User: What chemical problem does a binder face on the putative signal transduction protein with CBS domains from Haliangium ochraceum?

Expert: The surface mixes greasy side chains with charged and polar ones, so a binder must bury the former without stranding the latter. All structures and outcomes here are computed, and none reflects a measured affinity.

User: The target sequence is: MPKVRDIMTEKVITVSPEAQVQHAVWSLSAKGISGAPVQDAEGRVVGVLSRSDLVDTEAHQLVAGDTPVSEAMTAHIWSVHPDAPASDAVLLMVEKEIHRLMVMDEERSLVGVITSMDIMKALVAGHDLRPPGRESMPLPRVSAVQGDS

The starting minibinder is: MDPNEFDKALFKLFKSFFEYFYEFMKLFGDPDSPLYEDAEQLLDLLDYAEEKIKDDDDDDPTPDIGIALRRMIRLIKKFSKSKW

Here is the predicted structure of the unmutated complex.
Amino acid sequence: MPKVRDIMTEKVITVSPEAQVQHAVWSLSAKGISGAPVQDAEGRVVGVLSRSDLVDTEAHQLVAGDTPVSEAMTAHIWSVHPDAPASDAVLLMVEKEIHRLMVMDEERSLVGVITSMDIMKALVAGHDLRPPGRESMPLPRVSAVQGDS
Amino acid sequence: MDPNEFDKALFKLFKSFFEYFYEFMKLFGDPDSPLYEDAEQLLDLLDYAEEKIKDDDDDDPTPDIGIALRRMIRLIKKFSKSKW
């Protein structure tokens, strides 16, 4: 069973809460990153900025580019331990309808980020992410020929 | 947890992620980009695959989810290079 640390992104790119959204978005896009932890000057993680935070679905428009990250970010921090099964991360992301979790150890240190992209890459690479004690099923395949997986 | 429930959760995660990405493309992307046709075809594929997973019907042909995942990753990378 892969653990969160086996598939997470360890090089965590963070953004400042005082940064402008337009600059944060540009930097994340240039690195192929869909979101980042927001970390203050004291090193505390105070939120998460993701591509979904850039869309005001109620107003059907983008957040203004000069908006501070602190105003656009999601202040709720969802996290998992690096030694947790990767399946715990999948289930939490589904339950909370989010695509990014902070990976934090028991001392609340930020040790990585795990994303839906990390999960996709792990599955394509052949990792079995099923919870322990279940029938082996390496990747959901919608069967065309024989049904059982 | 039931293996079928976990597989459904995985699929739900990937479909919802790509739906958010598609909305992001519409808001930030070039409206004339050829990537939209690819993205729309992929959304149709994901919708169809989701129906087959829910139905548990082995008689109907269904797309390979692994191919869809690789297409998602490639399309996201192409968009990230072309518009940011």

With that binder as the reference, what does L13P/F14I/F24M do in its first helix?

Expert: The start has no reliable pose, so its contacts are unknown. The mutant underperforms in silico and also lacks a dependable placement. Proline may disrupt the helix, though its effect is not isolated.

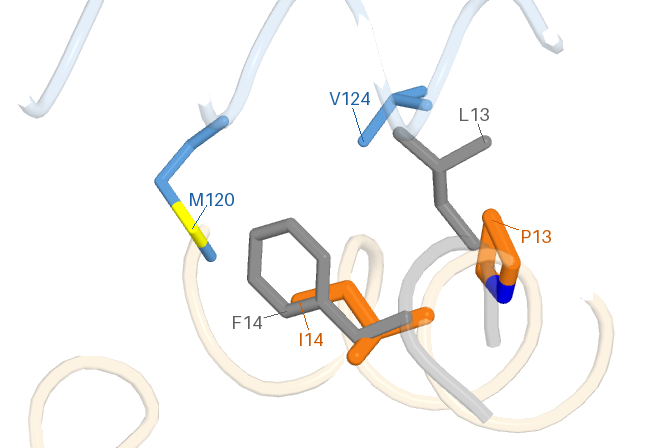
L13P and F14I near target Met120 and Val124, with old side chains gray, new ones orange and target residues blue. In every panel, a dashed line is a polar contact in that particular model; a bond that most other predictions lack is treated as absent in the text.

User: What about L27M/I73L, in the first and third helices?

Expert: The prediction is essentially level, so the reference stays. This mutant does have a pose: Met27 rests against target Val55, His60 and Gln61, and Leu73 against target Met117, Met120 and Val124. The contacts do not explain why nothing is gained.

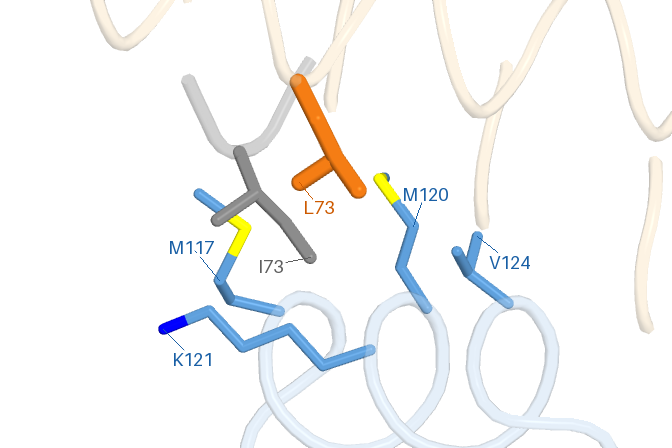
I73L beside target Met117, Met120, Lys121 and Val124.

User: And N4D/I65V/L69F, in those same helices?

Expert: It performs about as well as the start in silico. Its placement remains uncertain, and nothing is kept.

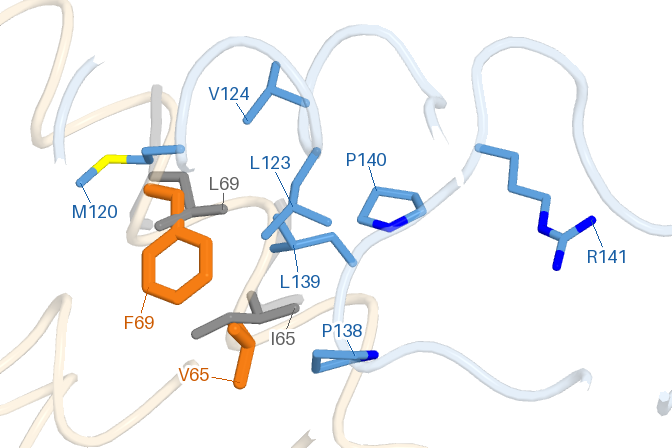
L69F and I65V near target Met120, Leu123 and Val124.

User: Suppose F24V/L69R replaces two large hydrophobic residues.

Expert: That is computed to be unfavorable. With no trustworthy pose, the cause stays open.

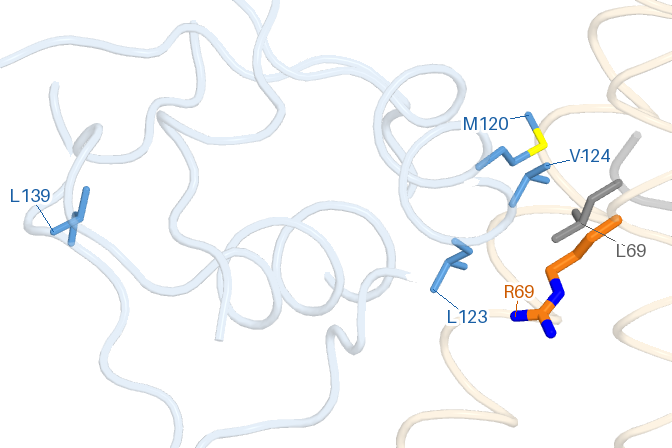
L69R near target Met120, Leu123, Val124 and Leu139.

User: How does F6L/A9V/L10A, early in the first helix, fare?

Expert: It is expected to be a weaker binder. It trims hydrophobic bulk overall, but no dependable pose links that to the result.

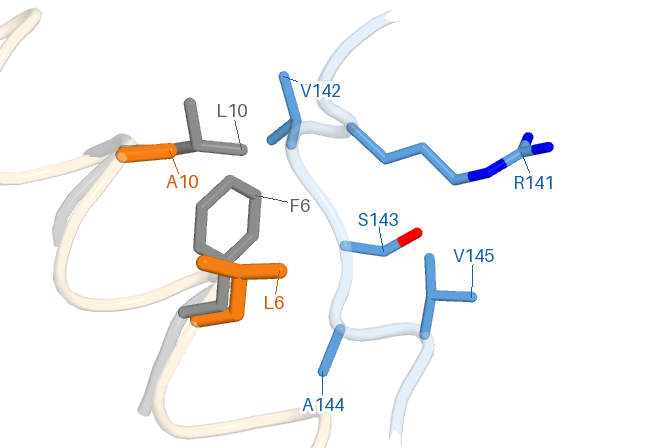
F6L and L10A near target Arg141 through Val145.

User: What if F17N/T62A/R70E alters the first and third helices?

Expert: The mutant comes out behind in the prediction. Its position is again unresolved, so the contacts offer no explanation.

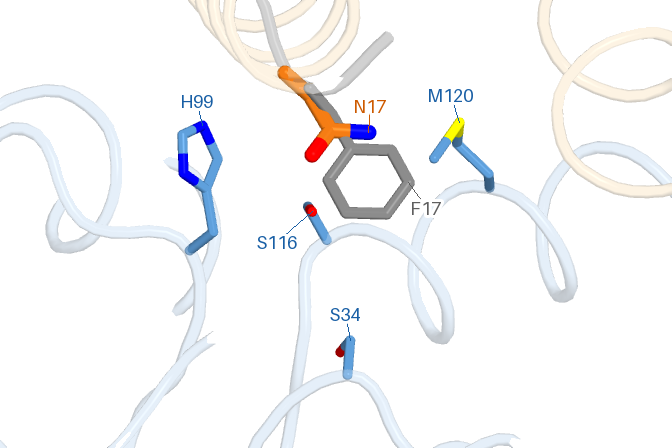
F17N near target Ser34, His99, Ser116 and Met120.

User: And F24D/L45F, in the first and second helices?

Expert: It is expected to be a much stronger binder and becomes the reference. Asp24 lies against target Arg51, while Phe45 makes no consistent target contact. A carboxylate plausibly suits the positive arginine, though Phe45 could contribute through the binder's fold.

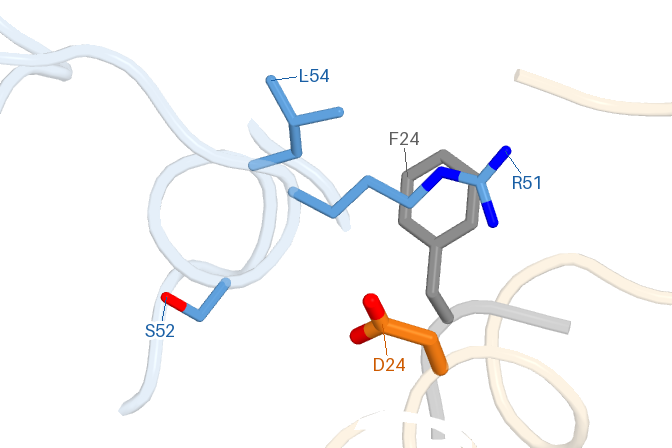
F24D beside target Arg51, Ser52 and Leu54.

User: From there, what does F17N/G66V/S80R do?

Expert: Binder Phe17 sits against target His99, Ser116 and Met120, while Gly66 and Ser80 only graze target Ser143 and Arg51, respectively. The mutant is predicted to destabilize the complex severely. Asn17 hydrogen-bonds to His99 and Ser116 but leaves Met120, Val66 has no lasting partner, and Arg80 bonds to the backbone of target Gly32. The new hydrogen bonds probably cannot repay the lost aromatic packing.

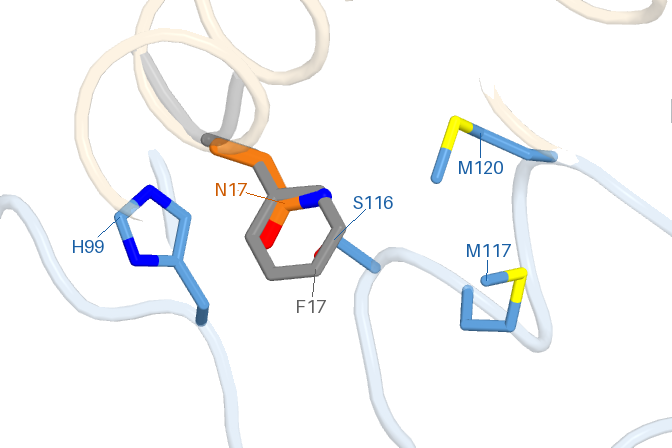
F17N among target His99, Ser116, Met117 and Met120.

User: What about S16H/Y20T/D24Y, along the first helix?

Expert: Binder Ser16 and Tyr20 hydrogen-bond to target His99 and Ser52, respectively, and Asp24 meets target Arg51. The mutant falls far behind in the prediction. His16 keeps its bond and Tyr24 still touches Arg51, but Thr20 loses its partner, and binder Phe28 leaves target Arg51 and Leu54. Both the shortened side chain and the missing charge may matter.

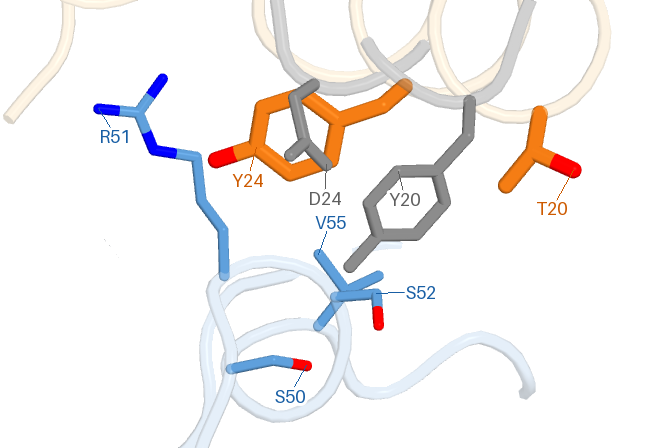
D24Y and Y20T near target Ser50, Arg51, Ser52 and Val55.

User: How about D24F/W84Q?

Expert: Asp24 adjoins target Arg51, and the binder's terminal Trp84 covers a target patch including Val25, Leu28 and Ile33, with a backbone hydrogen bond to Ser29. The pair is computed to be strongly unfavorable. Phe24 stays against Arg51, but Gln84 holds nothing steadily. Losing the broad indole surface is a likely cost, alongside losing the acid.

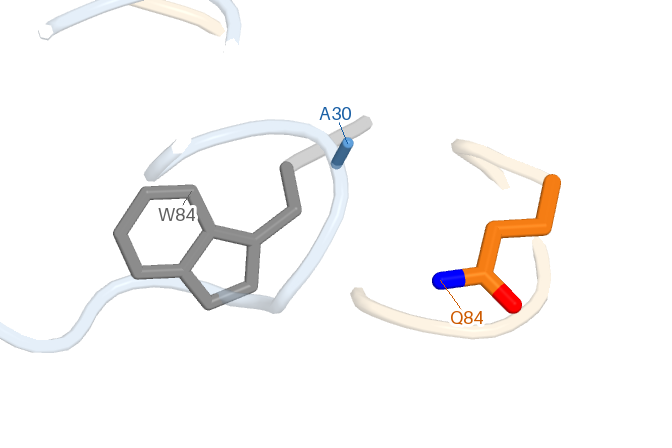
W84Q near target Ala30.

User: And D7Y/W84T?

Expert: Binder Asp7 forms a salt bridge with target Arg130, and Trp84 covers that same patch. This mutant underperforms in silico. Neither new residue keeps a regular partner, so either loss could be responsible.

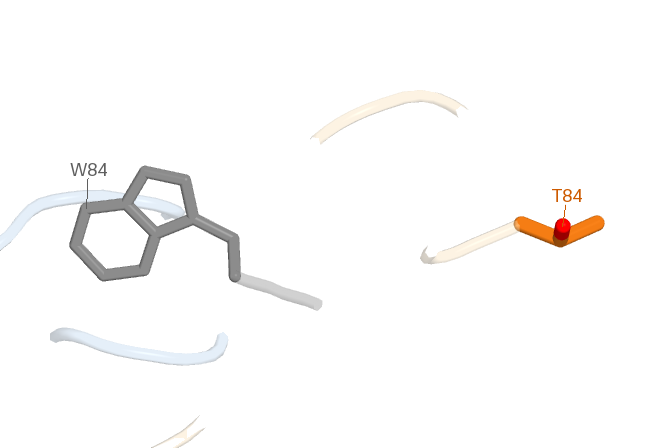
W84T, with no target residue close enough to draw.

User: What happens with L27V/D64K/L69A?

Expert: Binder Leu27 rests on target Val55 and Leu69 on target Met120, while Asp64 brushes target Ser143 and Gln146. The mutant outperforms in silico and becomes the reference. Val27 now only skims Val55, Lys64 has no steady partner, and Ala69 still meets Met120.

The pose also shifts. Binder Leu10 gains target Leu129, binder Leu13 gains target Val90, and binder Thr62 hydrogen-bonds to target Arg130. Binder Lys77 escapes the like charge of target Lys121, while Trp84 loosens its hold. Smaller side chains may permit this reseating, but no substitution earns the credit alone.

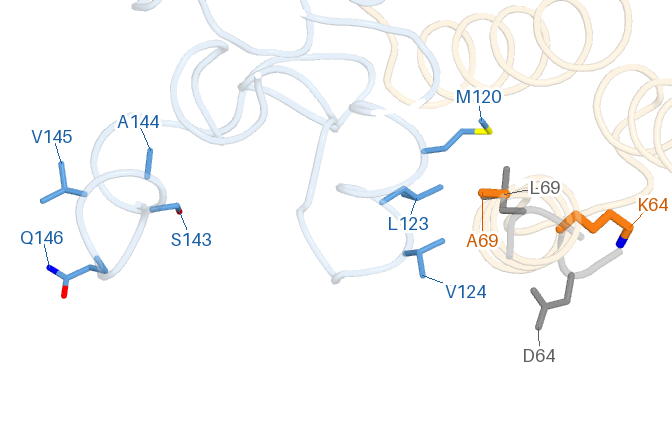
L69A and D64K near target Met120, Leu123, Val124 and Ser143 through Gln146.

User: On that reference, how does D24F/G66L do?

Expert: Asp24 now has a salt bridge with target Arg51, and Gly66 just reaches target Leu123. The mutant is predicted to destabilize the complex. Leu66 settles against Leu123, but Phe24 cannot pair charges with Arg51, and binder Phe28 loses that arginine too. Those losses may outweigh the added packing.

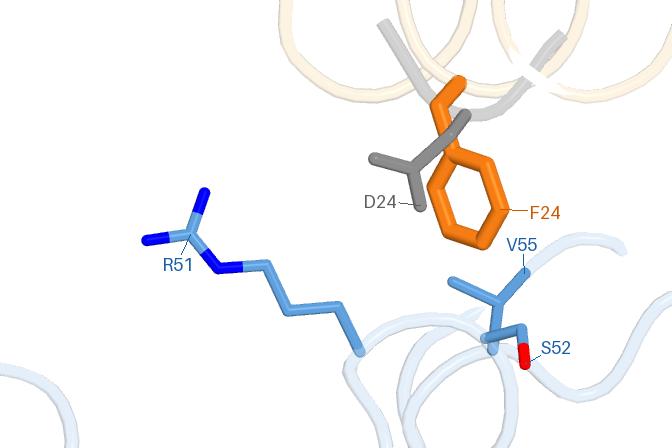
D24F beside target Arg51, Ser52 and Val55.

User: And P3D/A9E/D24F?

Expert: Binder Pro3 lightly touches target Arg130, Ala9 grazes target Leu91 and Val94, and Asp24 pairs with target Arg51. A weaker binder is expected. Asp3 gains a salt bridge to Arg130, but Glu9 puts charge against greasy Leu91, and Phe24 touches Arg51 and target Val55 without an ion pair. The new bridge apparently cannot compensate.

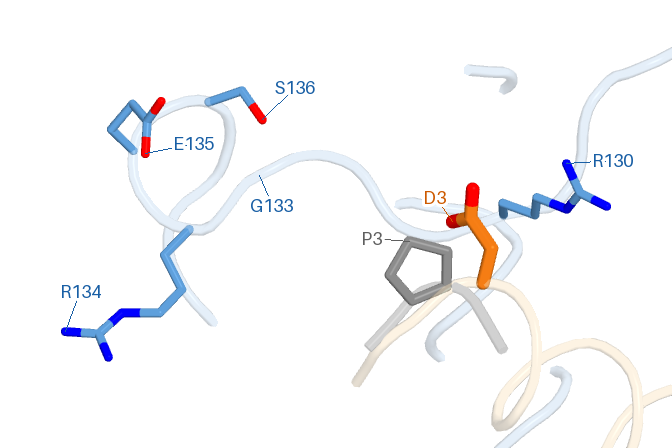
P3D near target Arg130 and Gly133 through Ser136.

User: What does T62A/R70K/W84Q change?

Expert: Binder Thr62 hydrogen-bonds to target Arg130, Arg70 leans on target Val124, and Trp84 now only brushes target Ser29 and Arg51. The result is computed to be roughly neutral, so the reference stays. Ala62 loses the bond, Lys70 preserves the packing, and Gln84 disengages. Both the bond and the tryptophan seem dispensable in this pose.

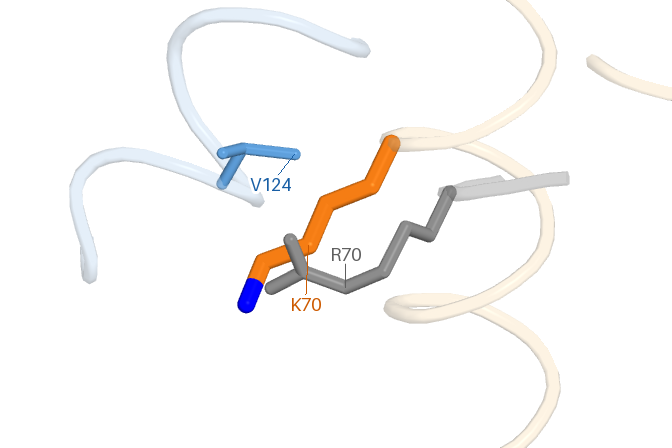
R70K beside target Val124.

User: What about L10Y/F17K/M72N?

Expert: Binder Leu10 nestles among target Val90, Leu123 and Leu129. Phe17 contacts target His99, Ser116, Met117 and Met120, and binder Met72 shares Met120. The mutant underperforms badly in silico, and no credible pose remains. Adding polar or charged groups to this largely greasy interface probably makes burial costly.

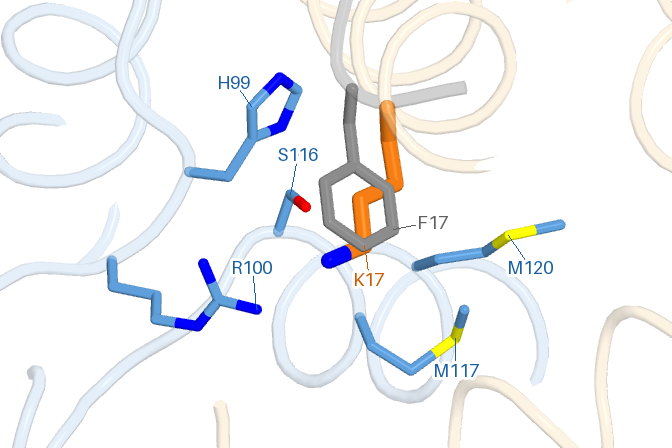
F17K near target His99, Arg100, Ser116, Met117 and Met120.

User: And P3E/A9M/D24E?

Expert: Pro3 is marginal against target Arg130, as is Ala9 against target Leu91 and Val94, while Asp24 bridges to target Arg51. The mutant ties approximately in the prediction and is not kept. Glu24 preserves the bridge, Glu3 pairs with target Arg130 and Arg134, and Met9 packs against Leu91 and Val94. Losses elsewhere, including binder Ile73 leaving target Val124, may offset these gains.

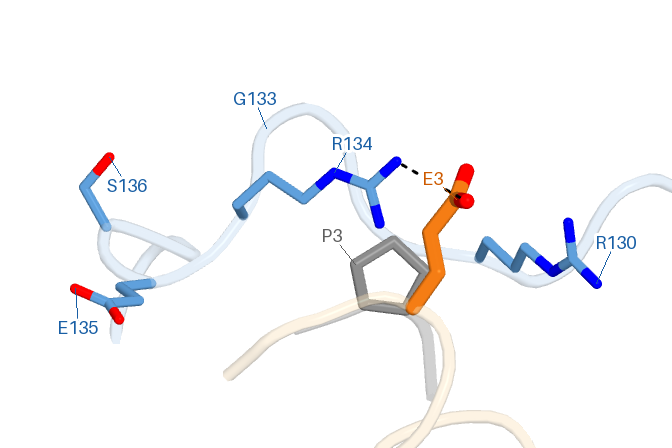
P3E near target Arg130 and Gly133 through Ser136.

User: How does A9M/K12R/F17E compare?

Expert: Binder Ala9 skims and Lys12 leans on target Val94, while Phe17 lies against the target's His99, Ser116 and paired methionines. The mutant is expected to be a far weaker binder. Met9 meets Val94 and Arg12 hardly does. Glu17 retains only Ser116 and Met120, and binder Leu10 and Leu13 lose hydrophobic partners. A carboxylate replacing the ring is the likeliest cause, consistent with the other polar replacements there.

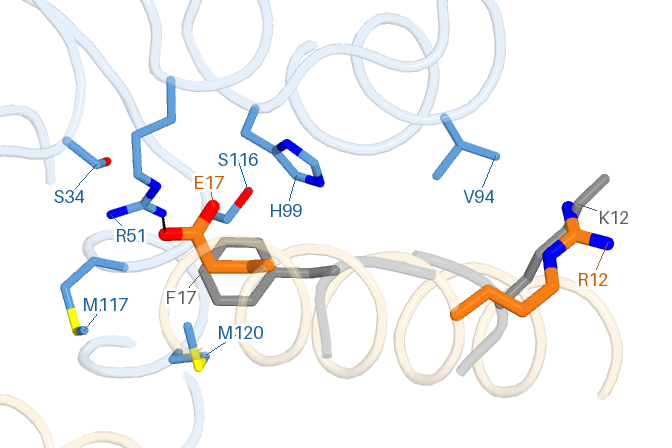
F17E and K12R near target Val94, His99, Ser116, Met117 and Met120.

User: And D24F/Y48D?

Expert: Asp24 pairs with target Arg51, while Tyr48, in the binder's second helix, has no persistent target contact. This is predicted to destabilize the complex greatly. Phe24 touches Arg51 without the bridge, and binder Phe28 again loses that contact. Asp48 stays off the target, so contacts do not explain the size of the drop; the binder's fold may suffer.

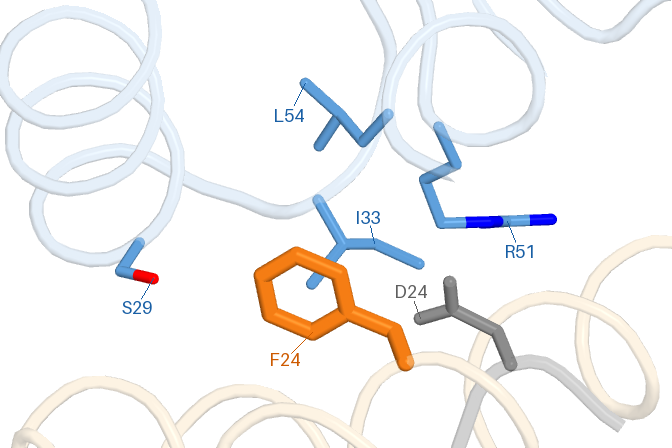
D24F near target Ser29, Ile33, Arg51 and Leu54.

User: Which design is best overall?

Expert: The reference carrying F24D/L27V/L45F/D64K/L69A, which comes out far ahead of the start and has a confidently predicted interface.

Its sequence is: MDPNEFDKALFKLFKSFFEYFYEDMKVFGDPDSPLYEDAEQLLDFLDYAEEKIKDDDDDDPTPKIGIAARRMIRLIKKFSKSKW

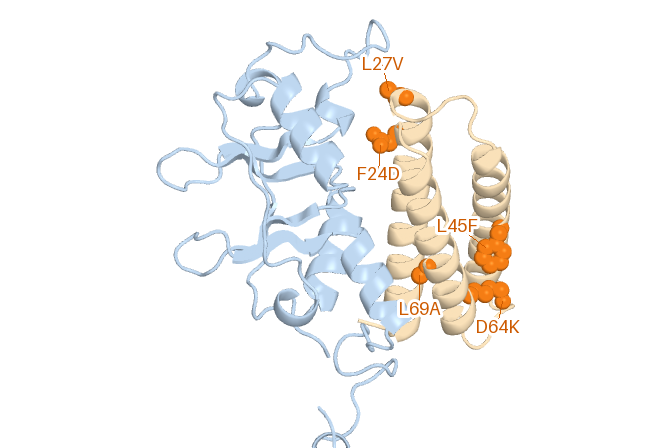
The final complex, with the target pale blue, the binder pale orange and side chains that differ from the start as orange spheres.

User: What does this target want from a binder?

Expert: The predictions favor a hydrophobic face built from the first and third helices. Binder Phe6, Leu10, Leu13 and Phe14 cover a target surface including Val90, Leu91, Met93, Leu123 and Leu129. Binder Phe17, Ala69, Met72, Ile73 and Ile76 gather around target Met117 and Met120, with a small side chain sufficing at 69.

Around that face, they favor an acid at binder position 24 for target Arg51, with Phe28 alongside. Binder Asp7 and Asp60 pair with target Arg130, and binder Ser16 hydrogen-bonds to target His99.

They disfavor polar or charged replacements for binder Phe17 and aromatic replacements for Asp24, and extra salt bridges from binder position 3 bring no evident net gain. Because every mutant combines substitutions, these preferences remain inferences.